The only tryptophan in the target, a transcription elongation factor GreA/GreB C-terminal domain-containing protein, lay on a strand at the binding site, among leucines, a phenylalanine and several arginines. The binder was a helical miniprotein of 84 residues. All structures were models, and every statement about binding was a computed prediction, not a measurement.

Target sequence: MSRAFTKERDDAPQPEPVLRKRVEELPARPDDLRVVGPGAHVVVEGVDAEPRTFTIAGYDETDLAAQRIGIDSPLAQALLGKRAGNRVVWHRPAGDRTLRIARVEYD

Starting binder: QSAIEVLEEILKKLEDMEKKYKENGKEVETIIEILKLIAMFYDLDEELYNLFNELDKVKDNPEEFEKIAKKIKKMIKKAIKKLQ

Predicted structure:
Amino acid sequence: MSRAFTKERDDAPQPEPVLRKRVEELPARPDDLRVVGPGAHVVVEGVDAEPRTFTIAGYDETDLAAQRIGIDSPLAQALLGKRAGNRVVWHRPAGDRTLRIARVEYD
Amino acid sequence: QSAIEVLEEILKKLEDMEKKYKENGKEVETIIEILKLIAMFYDLDEELYNLFNELDKVKDNPEEFEKIAKKIKKMIKKAIKKLQ
């Protein structure tokens, strides 16, 4: 998993313990609740034949059975900062896949 | 998550699904959807994704379901051995 996609963390400094970044380094939910950020429920078209809903979880918290994708995953990184109507590219080894954000909601 | 860990997770979910096959059709549908998502998310072999789709199509036919499930399990076990 690439850490280069985590923009709200300071990935450059080496002294910070890896174990602590799961809780203390989660970015805040955005002020604009139409924008994808941590905790968002995002309805996405283009993953397969039917729209899929994902919740943006924290680092290393992917749980596909619960439809949660870790913020560090390539899919979450493609969605972060975008809103409904935006098209995004999900970069995959087998090839890029263009997705569309249909809806963004928070609890 | 390593390739072996993903494949073992799939194998475990398949075995759980087979146990519950005759008891809870809705749970079987949910497990198949999770398996398809795992295959997409981790960019697994296209053949494996297609077999999950086939499993979904025949879930109401016990004989075909068992046949396809066994094929998937053999494929996964072979892949795990190759990575070891």

The binder presented mainly its second helix, whose I34, L37, I38, M40, F41 and Y42 covered a largely nonpolar target patch around L64. On either side, binder E33 and D43 formed salt bridges with target R52 and R92, respectively. Each candidate was made from the best design so far, the parent sequence, and compared with it. Changes always refer to the binder.

## Candidate 1

K36R + I38M + L44G was predicted to make binding much weaker. In the binder's second helix, K36 had grazed target R52 and I38 had rested on target L64, while loop residue L44 had no stable contact. No reliable pose emerged to show which change mattered.

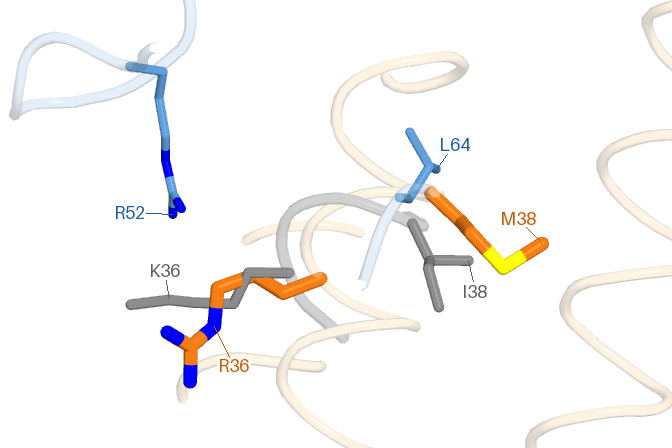
Changes I38M and K36R near target R52 and L64, with old side chains gray, new ones orange and target residues blue. The close-ups each come from a single predicted structure, whose polar contacts are dashed; the discussion ignores those that don't recur across predictions.

## Candidate 2

Under I10A + I38M + F41V, the modeled interface became stronger. Binder F41 had spanned target T62, L64, I69, S73 and L75. The smaller valine kept the three aliphatic partners and formed a backbone-to-backbone hydrogen bond with L75, suggesting that less bulk let the helix settle closer. As the pose shifted, binder E46 gained a salt bridge to target R92. M38 still lay against target L64, and position 10 stayed off the interface. All three changes were carried forward.

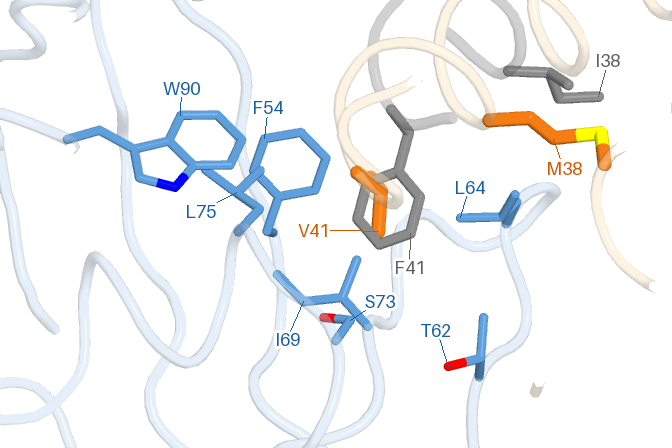
F41V and I38M beside target L64, I69 and L75.

## Candidate 3

With I34L + M38R + M40F, the binder was expected to underperform the parent sequence. L34 and R38 kept their predecessors' contacts, while F40 retained target V47 but exchanged D48 and R52 for L75, W90 and R97. A charge against nonpolar target L64, or a rigid ring at binder position 40, may have been costly.

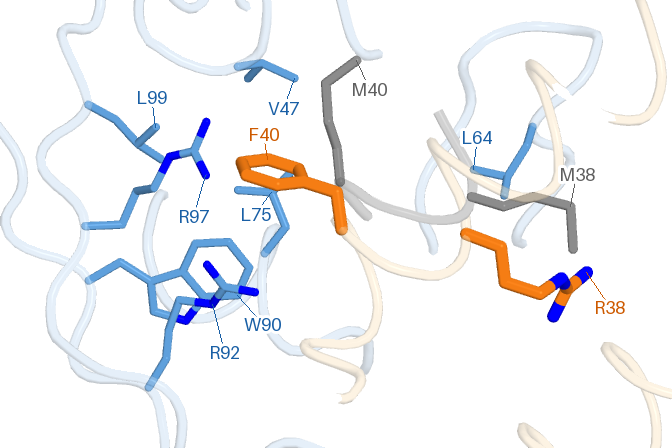
M40F and M38R with target V47, L64, W90 and R97.

## Candidate 4

K36R + Y42A + E46D was modeled as far looser than the parent sequence, with no dependable placement. Alanine removed the ring that had lain on target T62 and S73, aspartate shortened the acid paired with target R92, and arginine kept a positive charge near target R52. Lost packing was one plausible cause.

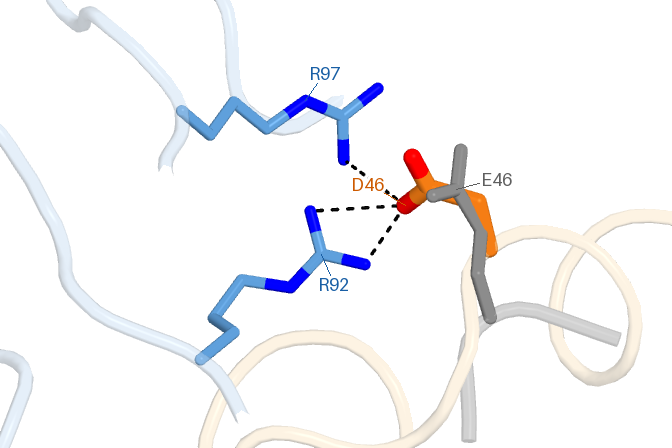
E46D near target R92 and R97.

## Candidate 5

The prediction for I34D + M40Y + Y49R was a large loss, and the pose was unresolved. Aspartate put a charge where binder I34 had covered target L64 and A65, probably at a desolvation cost. Tyrosine replaced the flexible methionine beside target V47, and arginine replaced a third-helix ring that had only brushed target V47 and D48.

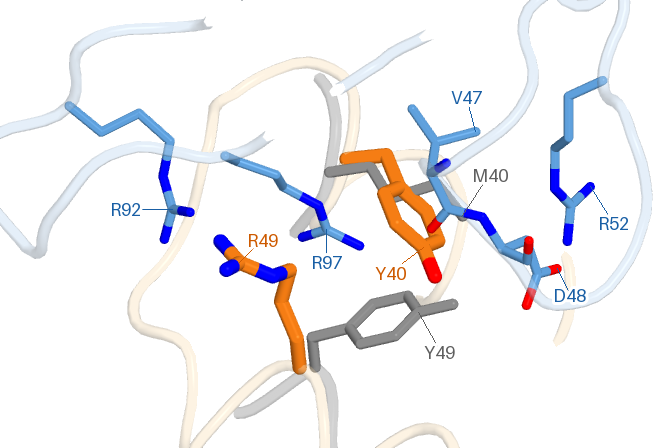
M40Y and Y49R, overlaid on the earlier design's pose, near target V47, D48 and R52.

## Candidate 6

Y42H + D43K + E46D read as a steep drop in predicted affinity. Binder D43 and E46 had both paired with target R92, so lysine plausibly turned attraction into repulsion. Histidine also offered target T62 and S73 a smaller ring. Without a credible pose, these remained inferences.

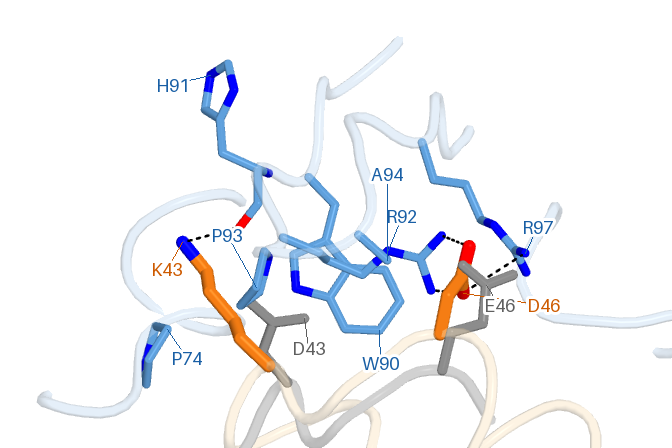
D43K and E46D around target W90, R92 and R97.

## Candidate 7

On prediction, L37Q + Y49E made binding much weaker. Binder L37 had nestled among target R52, F54 and L64, which the polar glutamine scarcely reached. E49 gained a salt bridge to target R97, but binder E46 lost its own to R92. The new ion pair apparently could not repay these losses.

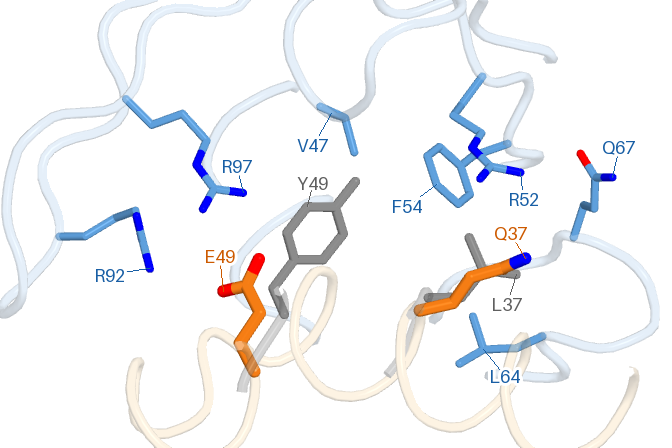
L37Q and Y49E with target R52, F54, L64 and R97.

## Candidate 8

Under L37H + Y42L, the computed interface weakened sharply and no pose could be trusted. Histidine brought a polar ring to the leucine's place by target F54 and L64, while L42 removed the aromatic face from target T62 and S73.

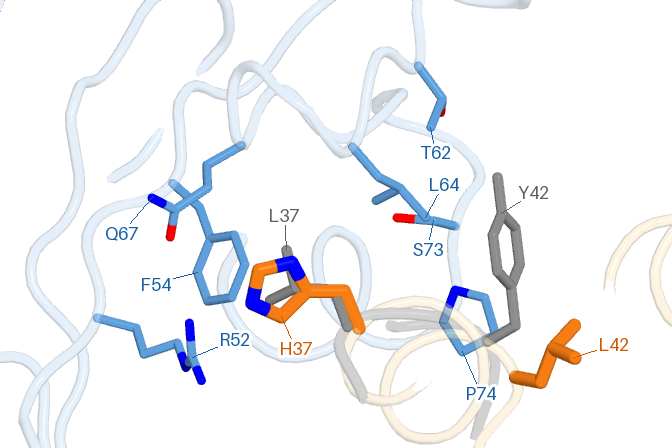
L37H and Y42L, superposed on the earlier design's pose, near target F54, T62, L64 and S73.

## Candidate 9

With L37I + Y42A, the modeled binder fell far short of the parent sequence, again without a settled pose. Isoleucine preserved nonpolar character but branched closer to the backbone. Leucine's shape may therefore have mattered, although the loss of the Y42 ring could equally explain the result.

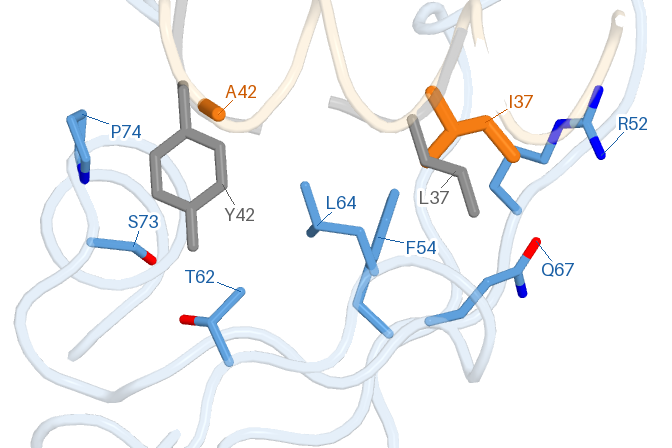
L37I and Y42A beside target F54, T62, L64 and S73.

## Candidate 10

T30K + Y42F was predicted to bind more tightly than the parent sequence. Phenylalanine kept the packing on target T62 and S73, suggesting that the ring sufficed without its hydroxyl. Position 30 made no lasting contact before or after. Elsewhere, binder M40 reached target W90 and binder Q1 formed a backbone hydrogen bond to target D60, while binder L37 left target F54. The contacts gave no clear cause for the gain. Both changes were kept.

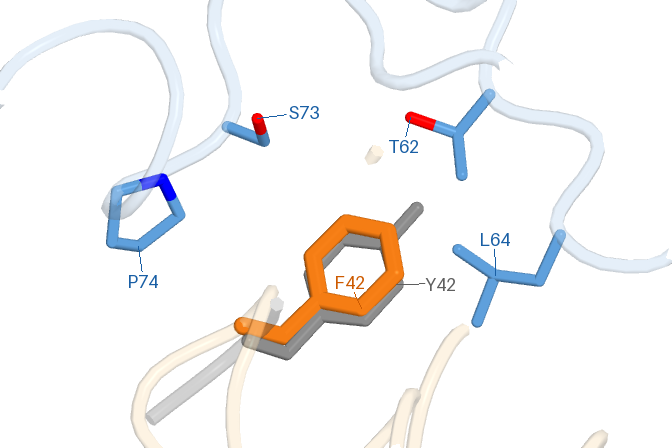
Y42F against target T62 and S73.

## Candidate 11

The computed verdict on M40I + F42Y was a gain. I40 stayed on target V47, trading W90 and R97 for D48. The restored tyrosine hydrogen-bonded to target T62 and lay against P74. Binder L37 regained target F54 and L64, and binder Y49 hydrogen-bonded to target D48, although Q1 lost its bonds. The compact isoleucine may have seated the helix better. This became the parent sequence.

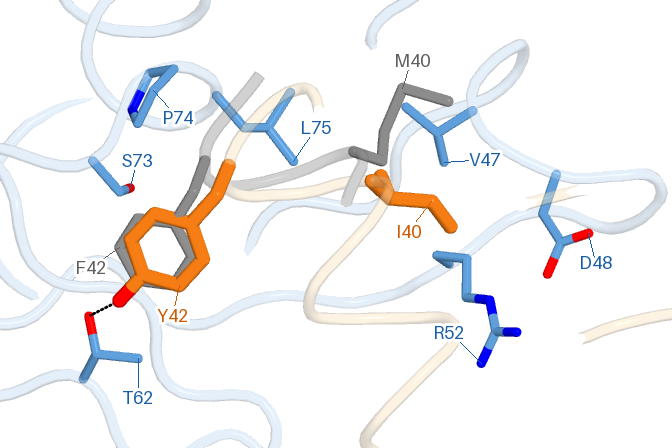
M40I and F42Y among target V47, D48, T62 and P74.

## Candidate 12

K13Y + L44G pointed to a large loss of predicted affinity and yielded no convincing pose. Neither first-helix K13 nor loop L44 had touched the target steadily, so contacts did not explain it. Glycine may have loosened the binder's own structure.

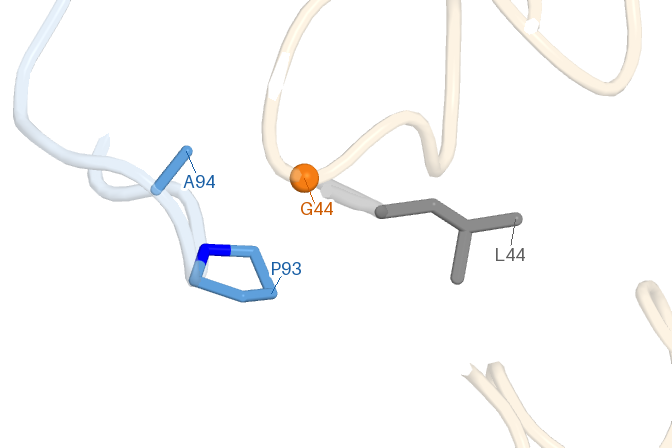
L44G near target P93 and A94.

## Candidate 13

E33A + I40A would, on this prediction, make binding much weaker. A33 gave up the salt bridge to target R52, and A40 touched target W90 in place of V47 and D48. The hydrogen bonds from binder V41 to target L75 and from binder Y42 to target T62 also vanished, suggesting that the truncations unseated the helix.

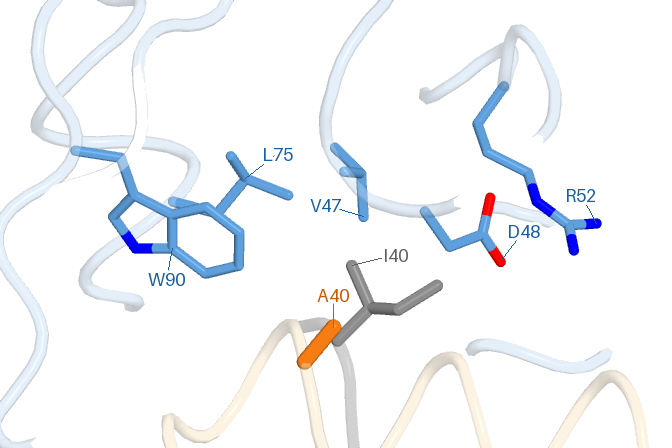
I40A with target V47, D48 and W90.

## Candidate 14

Under D43G + E46D + Y49F, the predicted interface grew stronger. Glycine surrendered a salt bridge to target R92, but D46 paired with both R92 and R97, and the backbone of binder L44 hydrogen-bonded to R92. F49 rested on target D48 instead of hydrogen-bonding to it. Binder I40 moved onto target R52 and F54, while Y42 lost its bond to target T62. A more flexible loop may have allowed this rearrangement. All three changes were retained, including E46D, previously seen only in losing combinations.

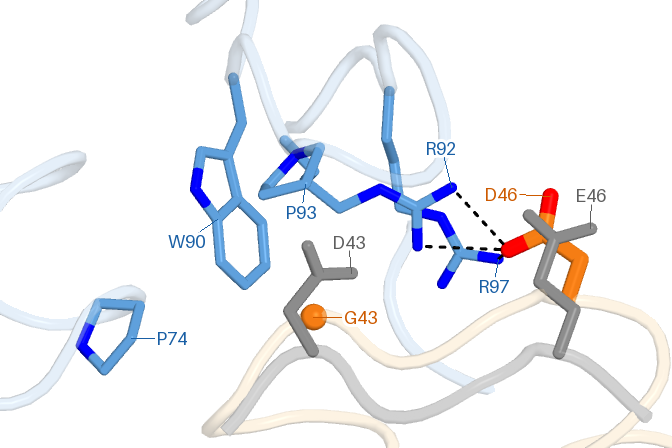
D43G and E46D beside target W90, R92 and R97.

## Candidate 15

With G25P + G43D + F49Y, the binder appeared in the model to trail the parent sequence. D43 recovered its salt bridge to target R92 and Y49 its hydrogen bond to target D48, but binder I40 left target R52 and F54. That packing may have been worth more than the polar bonds, or proline, away from the interface, may have strained the second helix.

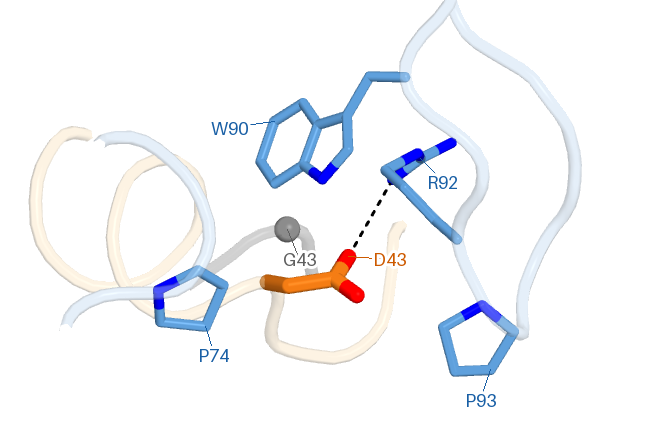
G43D near target P74, W90 and R92.

## Candidate 16

E9N + L44G was computed to be far looser than the parent sequence. Position 9 stayed clear of the target, and G44 preserved the backbone bond to target R92, so the contacts offered no explanation. Every candidate carrying L44G had fared badly, hinting that the leucine supported the binder's loop.

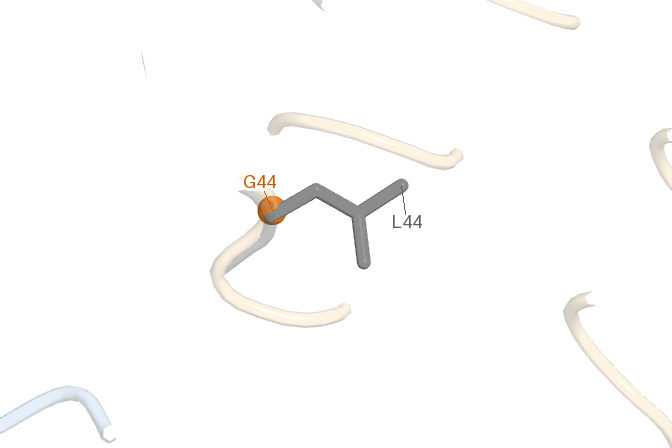
L44G, with no target residue close enough to be drawn.

## Candidate 17

The modeled outcome for E33I + Y42F + D46A was a large loss. I33 and A46 could not form the salt bridges to target R52, R92 and R97, and F42 only skimmed target P74 and its surroundings. Binder I40's packing on target R52 and F54 and L44's backbone bond also disappeared. Since Y42F had earlier accompanied a gain, the missing acids were the likelier cause.

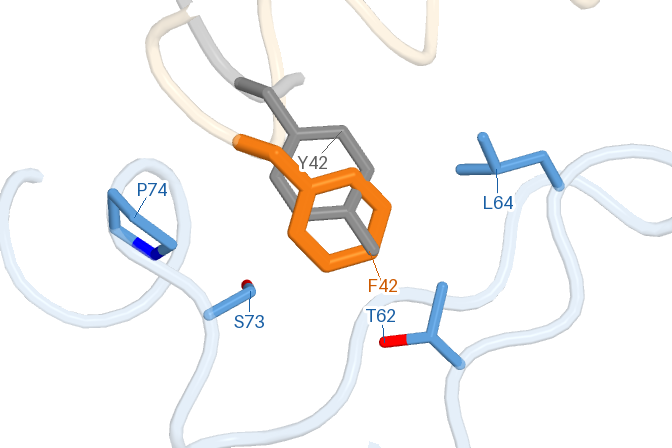
Y42F near target T62, L64, S73 and P74.

## What the predictions favored

Candidate 14 was the best design overall, with a confidently modeled interface and predicted binding far stronger than the start. It carried I10A + T30K + I38M + M40I + F41V + D43G + E46D + Y49F.

Final binder: QSAIEVLEEALKKLEDMEKKYKENGKEVEKIIEILKLMAIVYGLDDELFNLFNELDKVKDNPEEFEKIAKKIKKMIKKAIKKLQ

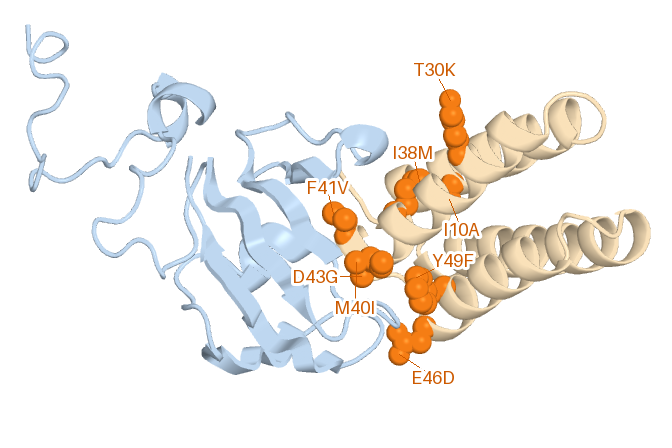
The final complex, with the target pale blue, the binder pale orange and side chains that differ from the start as orange spheres.

Because changes always came in groups, individual preferences remained inferences. The predictions favored a nonpolar helix face: binder I34, L37 and M38 around target L64, I40 against target V47, R52 and F54, and a small V41 whose backbone could bond to target L75. They favored an aromatic ring at binder position 42, near target P74, and flanking acids, with E33 facing target R52 and D46 facing target R92 and R97. In the adjoining loop they favored glycine at 43 and leucine at 44, followed by F49 against target D48.

The features to avoid were polar or charged residues at binder positions 34, 37 and 38, aromatic rings or alanine at 40, small or aliphatic residues at 42, lysine at 43, glycine at 44, and removal of the acids that met the target's arginines.